# Reading a Nanobody Interface on the Ribonuclease P Protein Component

## The surface under the binder

The nanobody covers a strongly basic patch on its target, the Ribonuclease P protein component, which in bacteria helps an RNA enzyme mature transfer RNA. Arginines and lysines dominate the patch, a few acidic residues sit among them, and small nonpolar spots lie at one side.

Target sequence: MQSRFRLSEDKRFAEIHREGLSVANRLLVVRVLKNDLSHNRYAFMVSKRLGNAVTRNRIRRRLREVVRNTRLRNGWDAVFIVRKGAESADFGALRQSARNVLSRANILDKDSEKETL

Starting binder sequence: QVQLQESGGGLVQAGGSLRLSCAVSGSSVSSYVMDWYRQAPGKQRELVASLGRNGYSLYADSVKGRFTITRDNAKNTVYLQMNSLKPEDTAVYYCHAERLIGRRTNPSEKYWGQGTQVTVSS

The predicted pose of the binder on its target:
């Protein structure tokens, strides 16, 4: 994921934790907060308890692929917190989980929802 | 051509209630994600409530349980019911509508209302 689309600042993570809006399902939590940019930024938090580096990087790559291929409202910072069970989910299940929380956070466009449903 | 007109603001005592309205003209309200933002003097505009095209509602933690966003498609209007109002809720409230155009991430249609003042006295 190109660096301009990456969240990396500790101060911004604290703001998202404190002021962000949260949506959860079985595999994921997403916290979202409006930014002042013309594009979205993402972080994918994958705990070491979910597996080794290979497993964790696979989960991150899959989630990056989902956000890259999903039409989203621009101007949002989104932190995905990956829950236990995601390490065993196939790509389709993880994609549906990500699209579900993004839709319920009102960031996913309705046309992209029709592609999922 | 699409216009948003807020109404229903005013002065209210703490603990009171107001219902804000956002009338949409020039397009169907159901075509948009409809948001309410607020801006207090000297502060950044903050999202208060959001109602997706799919019917999901989402609220800022500071208003959750007190505010309710709804849509009436027949009247082409979005409402914000505000209960148990606090002085901290004092702000100009803005209605906002957004939809993405086609399959591109840009451009999107975005529209803002002019705002309605809500003042909550102690």
């Amino acid at each position: 994921m190109q660096s301009r689309f990456r969240l990396s600042e500790d101060k911004r993570f604290a703001e998202i934790h404190r002021e962000g809006l949260s949506v959860a399902n079985r595999l994921l939590v997403v916290r979202v907060l409006k930014n002042d940019l013309s594009h979205n930024r993402y972080a994918f938090m994958v705990s070491k308890r979910l597996g080794n580096a290979v497993t964790r990087n696979r989960i991150r790559r899959r989630l990056r692929e989902v956000v890259r291929n999903t039409r989203l409202r621009n101007g949002w910072d989104a932190v995905f917190i990956v829950r236990k069970g995601a390490e065993s989910a196939d790509f389709g299940a993880l994609r549906q989980s990500a699209r579900n929380v993004l839709s319920r956070a009102n960031i996913l466009d309705k046309d992209s929802e029709k592609e999922t449903l | 051509q699409v216009q948003l007109q807020e109404s229903g603001g005013g002065l209210v005592q703490a603990g009171g209630s107001l219902r804000l309205s956002c009338a949409v003209s020039g397009s169907s309200v159901s075509s948009y994600v409809m948001d309410w933002y607020r801006q207090a003097p000297g502060k950044q505009r903050e999202l208060v409530a959001s109602l997706g095209r799919n019917g999901y509602s989402l609220y800022a933690d500071s208003v959750k349980g007190r505010f309710t966003i709804t849509r009436d498609n027949a009247k082409n209007t979005v409402y914000l019911q505000m209960n148990s109002l606090k002085p901290e809720d004092t702000a100009v409230y803005y209605c906002h509508a957004e939809r993405l155009i086609g399959r591109r991430t840009n451009p999107s249609e975005k529209y803002w209302g002019q705002g309605t003042q809500v003042t909550v006295s102690s």

Residues are numbered sequentially along each chain shown, not by an antibody scheme. On the target, the patch includes Leu21, Arg31 and Trp76 from strands, Ser103, Arg104 and Ala105 from a helix, and loop residues Arg71 to Asn74 and Asn106 to Asp111. All three binder loops reach it. CDR1 and CDR3 approach target Arg73, while CDR2 runs along Ser103 to Lys110.

Structures and binding effects alike are computed, not measured; plausible as they may be, they remain predictions. In each problem, a mutant is compared with the baseline, the best design so far.

## CDR3 over Arg71 and Arg73

Problem: The first mutant carries E98L and G102Q, both in CDR3. In the baseline, binder Glu98 rests against target Arg73 and forms a salt bridge with it, while the backbone of Gly102 hydrogen-bonds to target Arg71. What happens when the acid becomes a nonpolar residue and the glycine gains a long polar side chain?

Solution: Predicted affinity falls a long way, and the baseline stays as it is. The model gives no dependable placement for this mutant, so its new contacts cannot be read. Losing the negative charge opposite Arg73 is a likely contributor, but the two mutations come together and their shares cannot be separated.

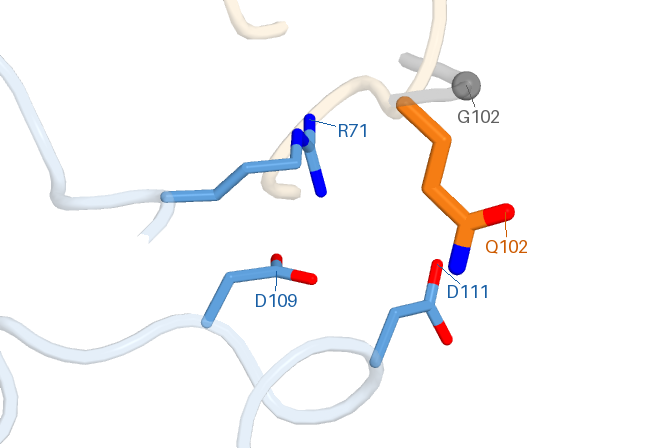
G102Q in CDR3, laid onto the earlier design's pose, with the old side chain in gray, the new one in orange and target residues Arg71, Asp109 and Asp111 in blue. In every panel, a dashed line is a polar contact in that particular model; a bond that most other predictions lack is treated as absent in the text.

## CDR2 along Ser103 to Lys110

Problem: The next mutant has one mutation, R53D, in CDR2. Binder Arg53 forms a salt bridge with target Asp109 and also lies against target Lys110. Does reversing the charge here help or hurt?

Solution: The mutant is a better predicted binder, and Asp53 enters the baseline. The salt bridge to Asp109 is gone, but Asp53 still rests against Lys110, where an opposite charge may be favorable. Other contacts move too: binder Leu47 now reaches target Leu21, binder Asp61 pairs with target Arg31, and binder Leu100 lets go of target Leu72. The gain may therefore not arise at position 53 alone.

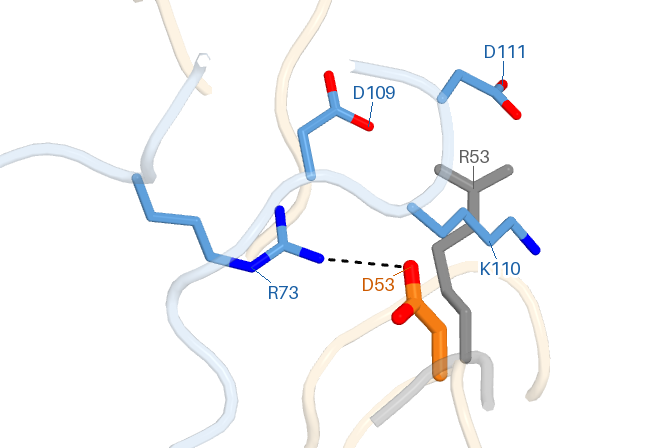
R53D in CDR2, with target residues Arg73, Asp109, Lys110 and Asp111.

Problem: Two more CDR2 residues change in the mutant N54R and Y56Q. Binder Asn54 hydrogen-bonds to target Ser103, through both that residue's backbone and its side chain. Binder Tyr56 lays its ring against target Arg104, and its backbone hydrogen-bonds to target Asn106. Can longer or more polar side chains do these jobs?

Solution: The modelled interaction gets weaker, so Asn54 and Tyr56 remain. The new contacts look busy: Arg54 keeps a hydrogen bond to Ser103, lies along Lys110 and Glu113, and forms a salt bridge with Glu113, while Gln56 hydrogen-bonds to the Ser103 backbone and to Asn106. What disappears is the aromatic contact with Arg104, which may matter more than the added polar ones, though the pair of mutations leaves this unsettled.

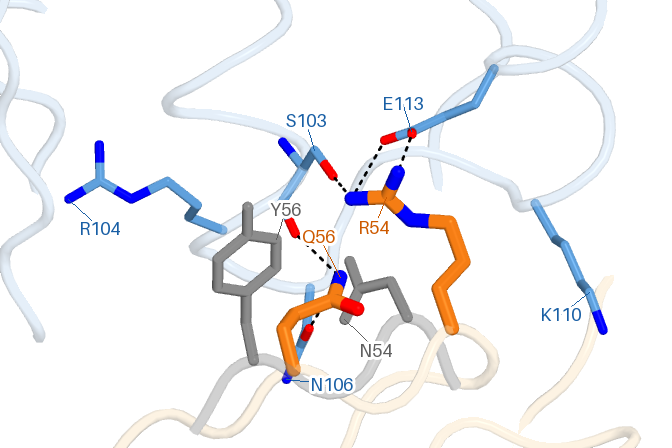
N54R and Y56Q in CDR2, with target residues Ser103, Arg104, Asn106, Lys110 and Glu113.

Problem: The mutant D53E and R104S joins CDR2 to CDR3. Binder Asp53 rests against target Lys110; binder Arg104 only grazes target Arg71, Glu115 and Thr116. What does a longer acid at 53 do when a small polar residue replaces the arginine at 104?

Solution: This is a poorer predicted binder, and neither mutation is kept. Yet Glu53 now forms a salt bridge with target Arg73, and the backbone of Ser104 hydrogen-bonds to target Arg71. The contact with Lys110 is lost, but the contacts as a whole do not explain the drop.

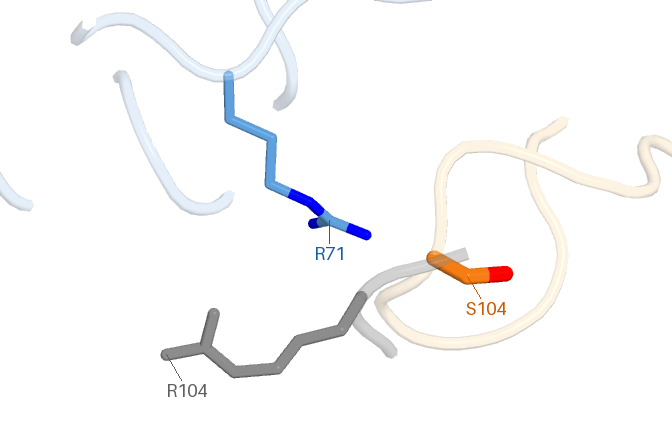
R104S in CDR3, with the old binder laid onto the new pose and target residue Arg71.

## The three loops around Arg73, Arg104 and Asn106

Problem: Position 98 returns with a single mutation, E98D. In the current baseline, binder Glu98 lies against target Arg73. How much does shortening the acid matter?

Solution: Predicted affinity is essentially unchanged, and Glu98 stays in the baseline. Asp98 has only light contact with Arg73 and Asn74. Because the negative charge survives, the basic surroundings may accept either acid.

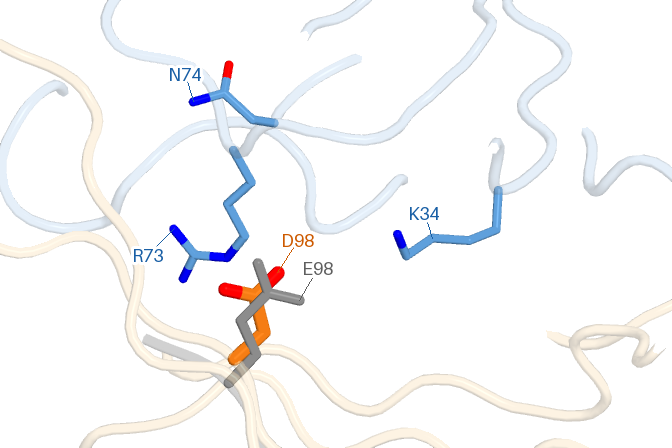
E98D in CDR3, with target residues Lys34, Arg73 and Asn74.

Problem: Y56E tests the CDR2 tyrosine on its own. Its ring rests on target Arg104, and its backbone hydrogen-bonds to target Asn106. Could an acid facing an arginine replace the ring?

Solution: The mutation is predicted to weaken binding severely, so Tyr56 stays. No reliable pose emerges from which to read new contacts. Charge opposite Arg104 evidently does not compensate in the model, and the likely loss is the broad aromatic surface.

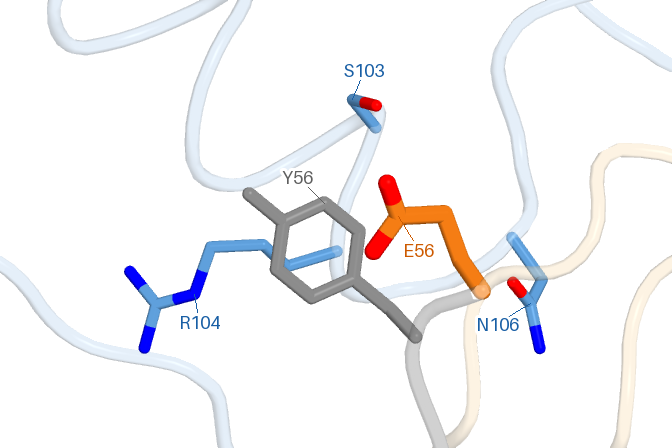
Y56E in CDR2, with target residues Ser103, Arg104 and Asn106.

Problem: In CDR1, the mutation is V33D. Binder Val33 is a small nonpolar residue lying against target Arg73. Does an acid suit this spot better?

Solution: No: predicted affinity drops sharply, and Val33 is retained. The modelled placement is too uncertain to show what Asp33 touches. An arginine nearby is apparently not enough to make an acid welcome; a charged group may simply be costly where a nonpolar one is in close contact.

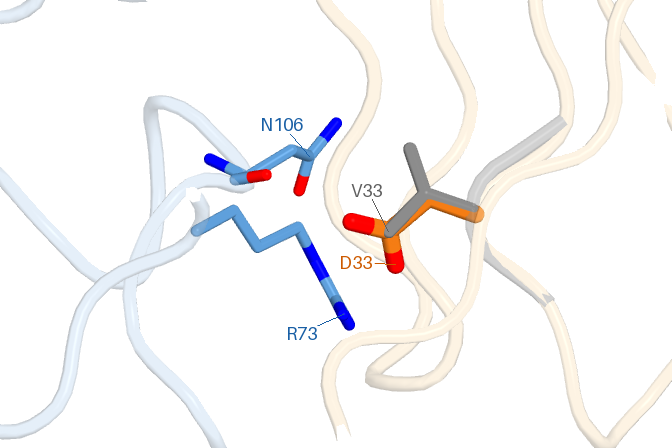
V33D in CDR1, laid onto the earlier design's pose, with target residues Arg73 and Asn106.

Problem: The next mutant combines Y56F in CDR2 with R99K and I101L in CDR3. Tyr56 has the contacts already described, binder Arg99 has no lasting contact with the target, and the backbone of binder Ile101 hydrogen-bonds to target Arg71. What do three such conservative mutations add up to?

Solution: They make a poorer predicted binder, and all three are dropped. Phe56 keeps both the contact with Arg104 and the backbone hydrogen bond to Asn106, and Lys99 is as detached as Arg99 was. Leu101, however, loses its hydrogen bond to Arg71, the whole pose shifts, and the salt bridge between binder Asp61 and target Arg31 breaks. These lost polar contacts may account for the decline, but no single mutation can be blamed.

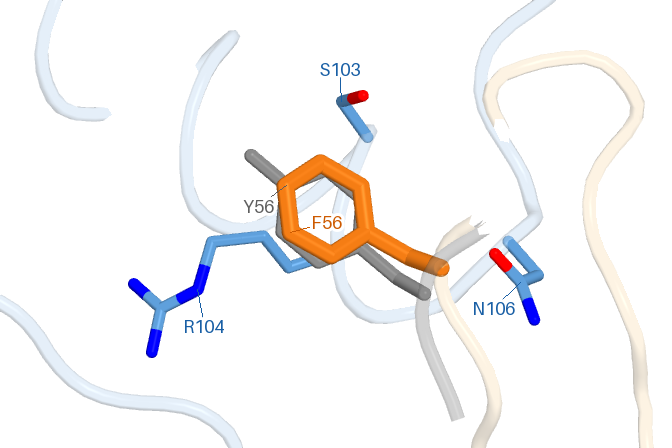
Y56F in CDR2, with target residues Ser103, Arg104 and Asn106.

Problem: G52P in CDR2 now comes with R99Y in CDR3. Binder Gly52 has a slight contact with target Asn106, and Arg99 again has none that lasts. Can the loops take a proline and a tyrosine here?

Solution: The modelled interaction becomes far weaker, and the baseline does not change. The mutant has no trustworthy pose. Proline is rigid where glycine is flexible, which may disturb CDR2, but the tyrosine arrives at the same time and could share the blame.

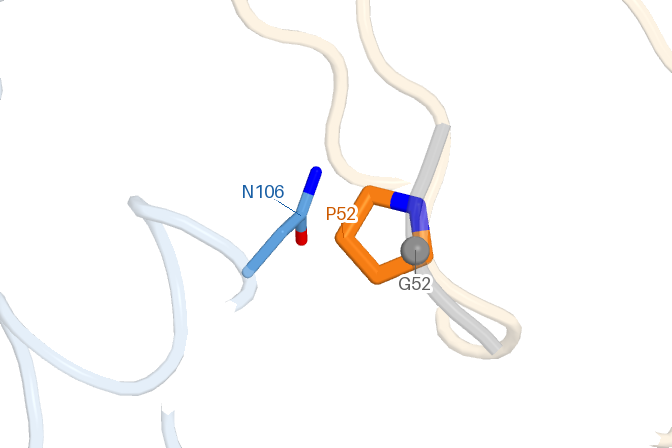
G52P in CDR2, laid onto the earlier design's pose, with target residue Asn106.

## Where CDR1 meets CDR2

Problem: Three mutations arrive together: V33W in CDR1, and D53R and L58V in CDR2. Val33 lies against target Arg73, Asp53 against target Lys110, and binder Leu58 against target Leu21 and Ala105. D53R puts back the arginine of the starting design. What is the combined effect?

Solution: The trio is predicted to strengthen binding, and all three mutations join the baseline. Trp33 spreads over target Arg73, Asn106, Leu108 and Asp109, and its side chain hydrogen-bonds to the Asn106 backbone. Arg53 still lies along Lys110 despite the like charge, Val58 keeps both of its nonpolar contacts, and the backbone of Gly52 gains a hydrogen bond to Asn106. The large aromatic surface of Trp33 is a plausible source of the gain, but the mutant does not isolate it.

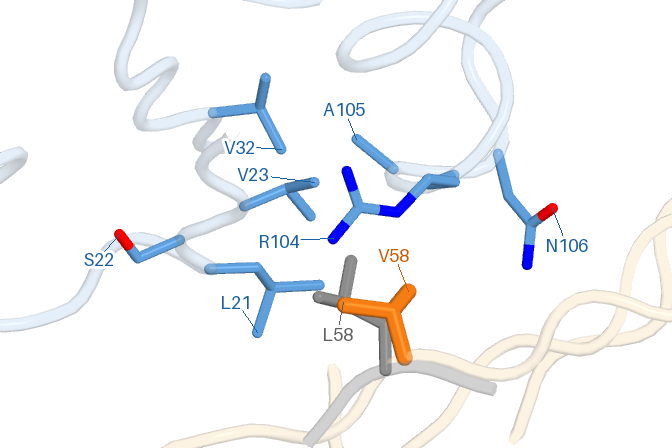
L58V in CDR2, with target residues Leu21, Ser22, Val23, Val32, Arg104, Ala105 and Asn106.

## CDR3 from Asp98 to Ser106

Problem: E98D appears again, now on the new baseline and alongside N106S, also in CDR3. Glu98 touches target Arg73 and forms a salt bridge with it; binder Asn106 just brushes target Asn74. Does the pair change anything?

Solution: Predicted affinity rises, and Asp98 and Ser106 are carried forward. Asp98 preserves the salt bridge with Arg73, Ser106 has no lasting contact, and binder Tyr56 now also rests against target Ser103. The retained charge is consistent with a good result but does not explain an improvement, and the contacts do not show which mutation is responsible.

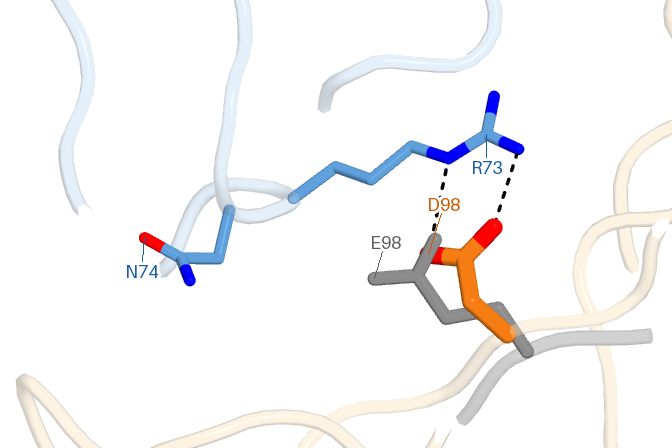
E98D in CDR3, with target residues Arg73 and Asn74.

Problem: The mutant L51V and L100G trims one leucine in CDR2 and removes the side chain of another in CDR3. Binder Leu51 has only a marginal contact with target Asn106, whereas binder Leu100 lies against target Arg71 and Asp109. What does the trimming cost?

Solution: It costs a great deal: this is a far poorer predicted binder, and both leucines stay. Val51 keeps its marginal contact. Gly100 forms a backbone-to-backbone hydrogen bond with target Asn74, binder Ile101 moves against Arg71, and the hydrogen bond from Gly102's backbone passes from Arg71 to the backbone of Leu72. Binder Arg53 also leaves Lys110. The missing nonpolar side chain at 100 is the likelier cause, though the two mutations are not tested apart.

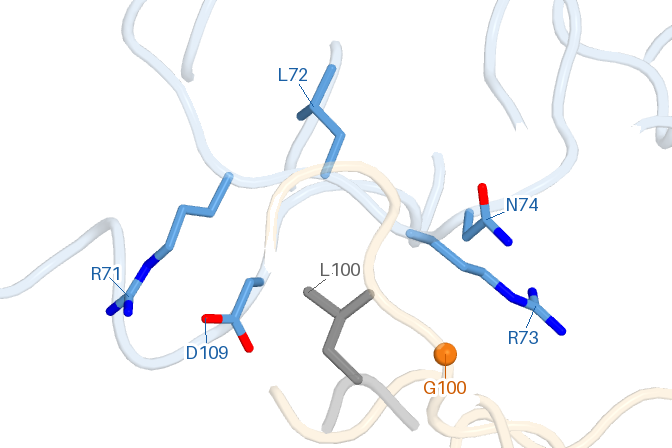
L100G in CDR3, with target residues Arg71, Leu72, Arg73, Asn74 and Asp109.

## Loop positions with light or no contact

Problem: Y59F removes a hydroxyl group from CDR2. Binder Tyr59 only skims target Leu21. Is the hydroxyl needed?

Solution: Apparently not, since predicted affinity holds about level; Tyr59 nevertheless stays in the baseline. Phe59 has the same light contact with Leu21, as might be expected when the nonpolar ring is what meets a leucine.

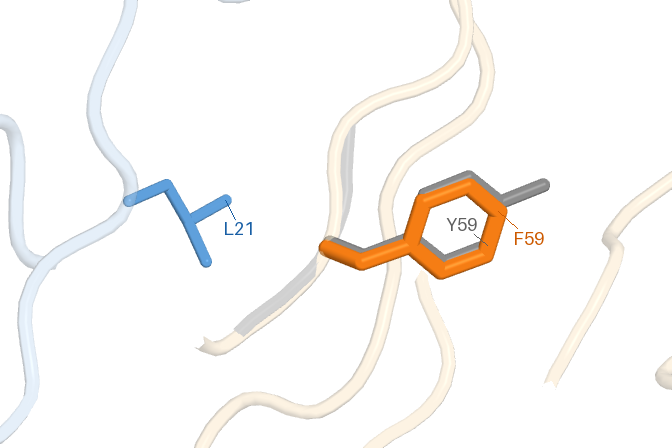
Y59F in CDR2, with target residue Leu21.

Problem: S31N swaps one small polar residue for a somewhat larger one in CDR1. Binder Ser31 has no lasting contact with the target. Does the change register?

Solution: The mutant is predicted to bind about as well as the baseline, which is left unchanged. Asn31 makes no lasting contact either, so there is little reason to expect an effect.

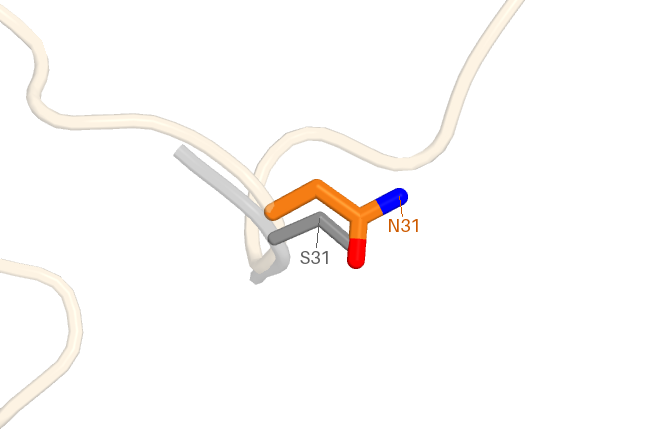
S31N in CDR1, where no target residue is close enough to be drawn.

Problem: S28I in CDR1 is paired with T105S in CDR3. Neither binder Ser28 nor binder Thr105 has a lasting contact with the target. What follows from making one nonpolar and the other smaller?

Solution: The modelled interaction is neither clearly stronger nor clearly weaker, and neither mutation is adopted. Ile28 stays clear of the target, while Ser105 comes into faint contact with Thr70, Arg71 and Leu72. Such slight contacts fit a negligible net effect.

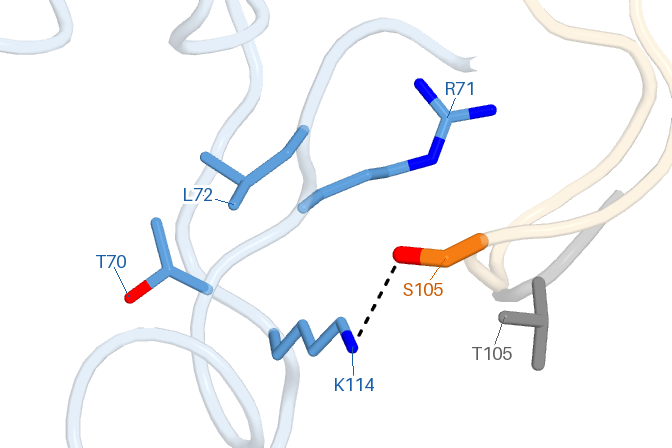
T105S in CDR3, with target residues Thr70, Arg71, Leu72 and Lys114.

## The CDR1 acid at Arg73

Problem: D35N replaces an acid in CDR1 with its neutral counterpart of nearly the same size. Binder Asp35 forms a salt bridge with target Arg73. How much rests on that charge?

Solution: A great deal, according to the model: the mutation is predicted to weaken binding drastically, and Asp35 remains. No firm pose is available for Asn35. Since size barely changes, the lost negative charge opposite Arg73 is the natural explanation.

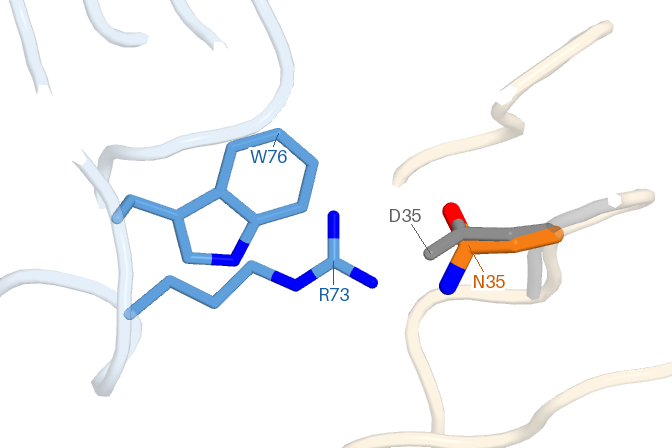
D35N in CDR1, laid onto the earlier design's pose, with target residues Arg73 and Trp76.

## The best design and what this target wants

The overall best is the baseline that gained Asp98 and Ser106, and it is a far better predicted binder than the starting design. It differs from the start by V33W, L58V, E98D and N106S; position 53 is arginine again.

Final binder sequence: QVQLQESGGGLVQAGGSLRLSCAVSGSSVSSYWMDWYRQAPGKQRELVASLGRNGYSVYADSVKGRFTITRDNAKNTVYLQMNSLKPEDTAVYYCHADRLIGRRTSPSEKYWGQGTQVTVSS

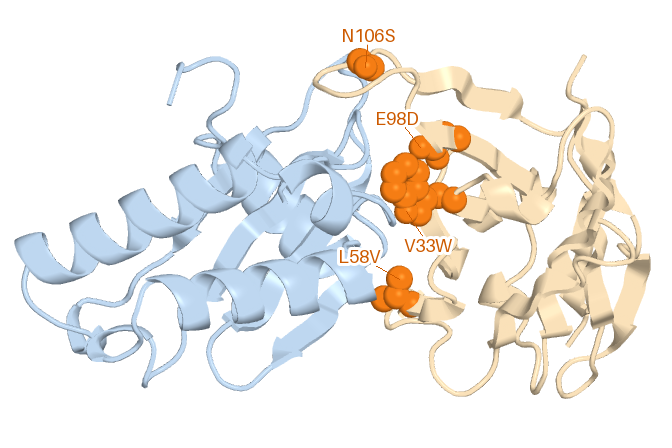
The whole final complex, with the target in pale blue, the binder in pale orange and the side chains that differ from the start shown as orange spheres.

The predictions favor a binder that meets target Arg73 with negative charge. Asp35 is the clearest case, because removing its charge alone is so damaging. Position 98 accepts either acid, whereas leucine appears there only in a pair that fares badly. Acid is not welcome everywhere near Arg73, though: position 33 favors a nonpolar residue, and tryptophan is promising there, although its benefit is never isolated.

Over Arg104, tyrosine at 56 is the safest choice. Glutamate alone is very damaging, and mutants containing glutamine or phenylalanine also do worse, although those include other mutations. Position 58 wants a nonpolar side chain against Leu21 and Ala105, and either leucine or valine can serve. Leucine at 100 looks worth keeping beside Arg71 and Asp109.

Position 53 remains open. Aspartate beats arginine in one setting, yet arginine returns within a stronger trio and, in the final model, pairs with target Asp111. Glycines 52 and 102 are best left alone, with the caution that each is replaced only alongside another mutation. Positions 28, 31, 59 and 105 tolerate the modest changes tried and offer little predicted gain. Above all, the predictions advise against giving up acid at 35, placing it at 33, or trading the ring at 56 for charge.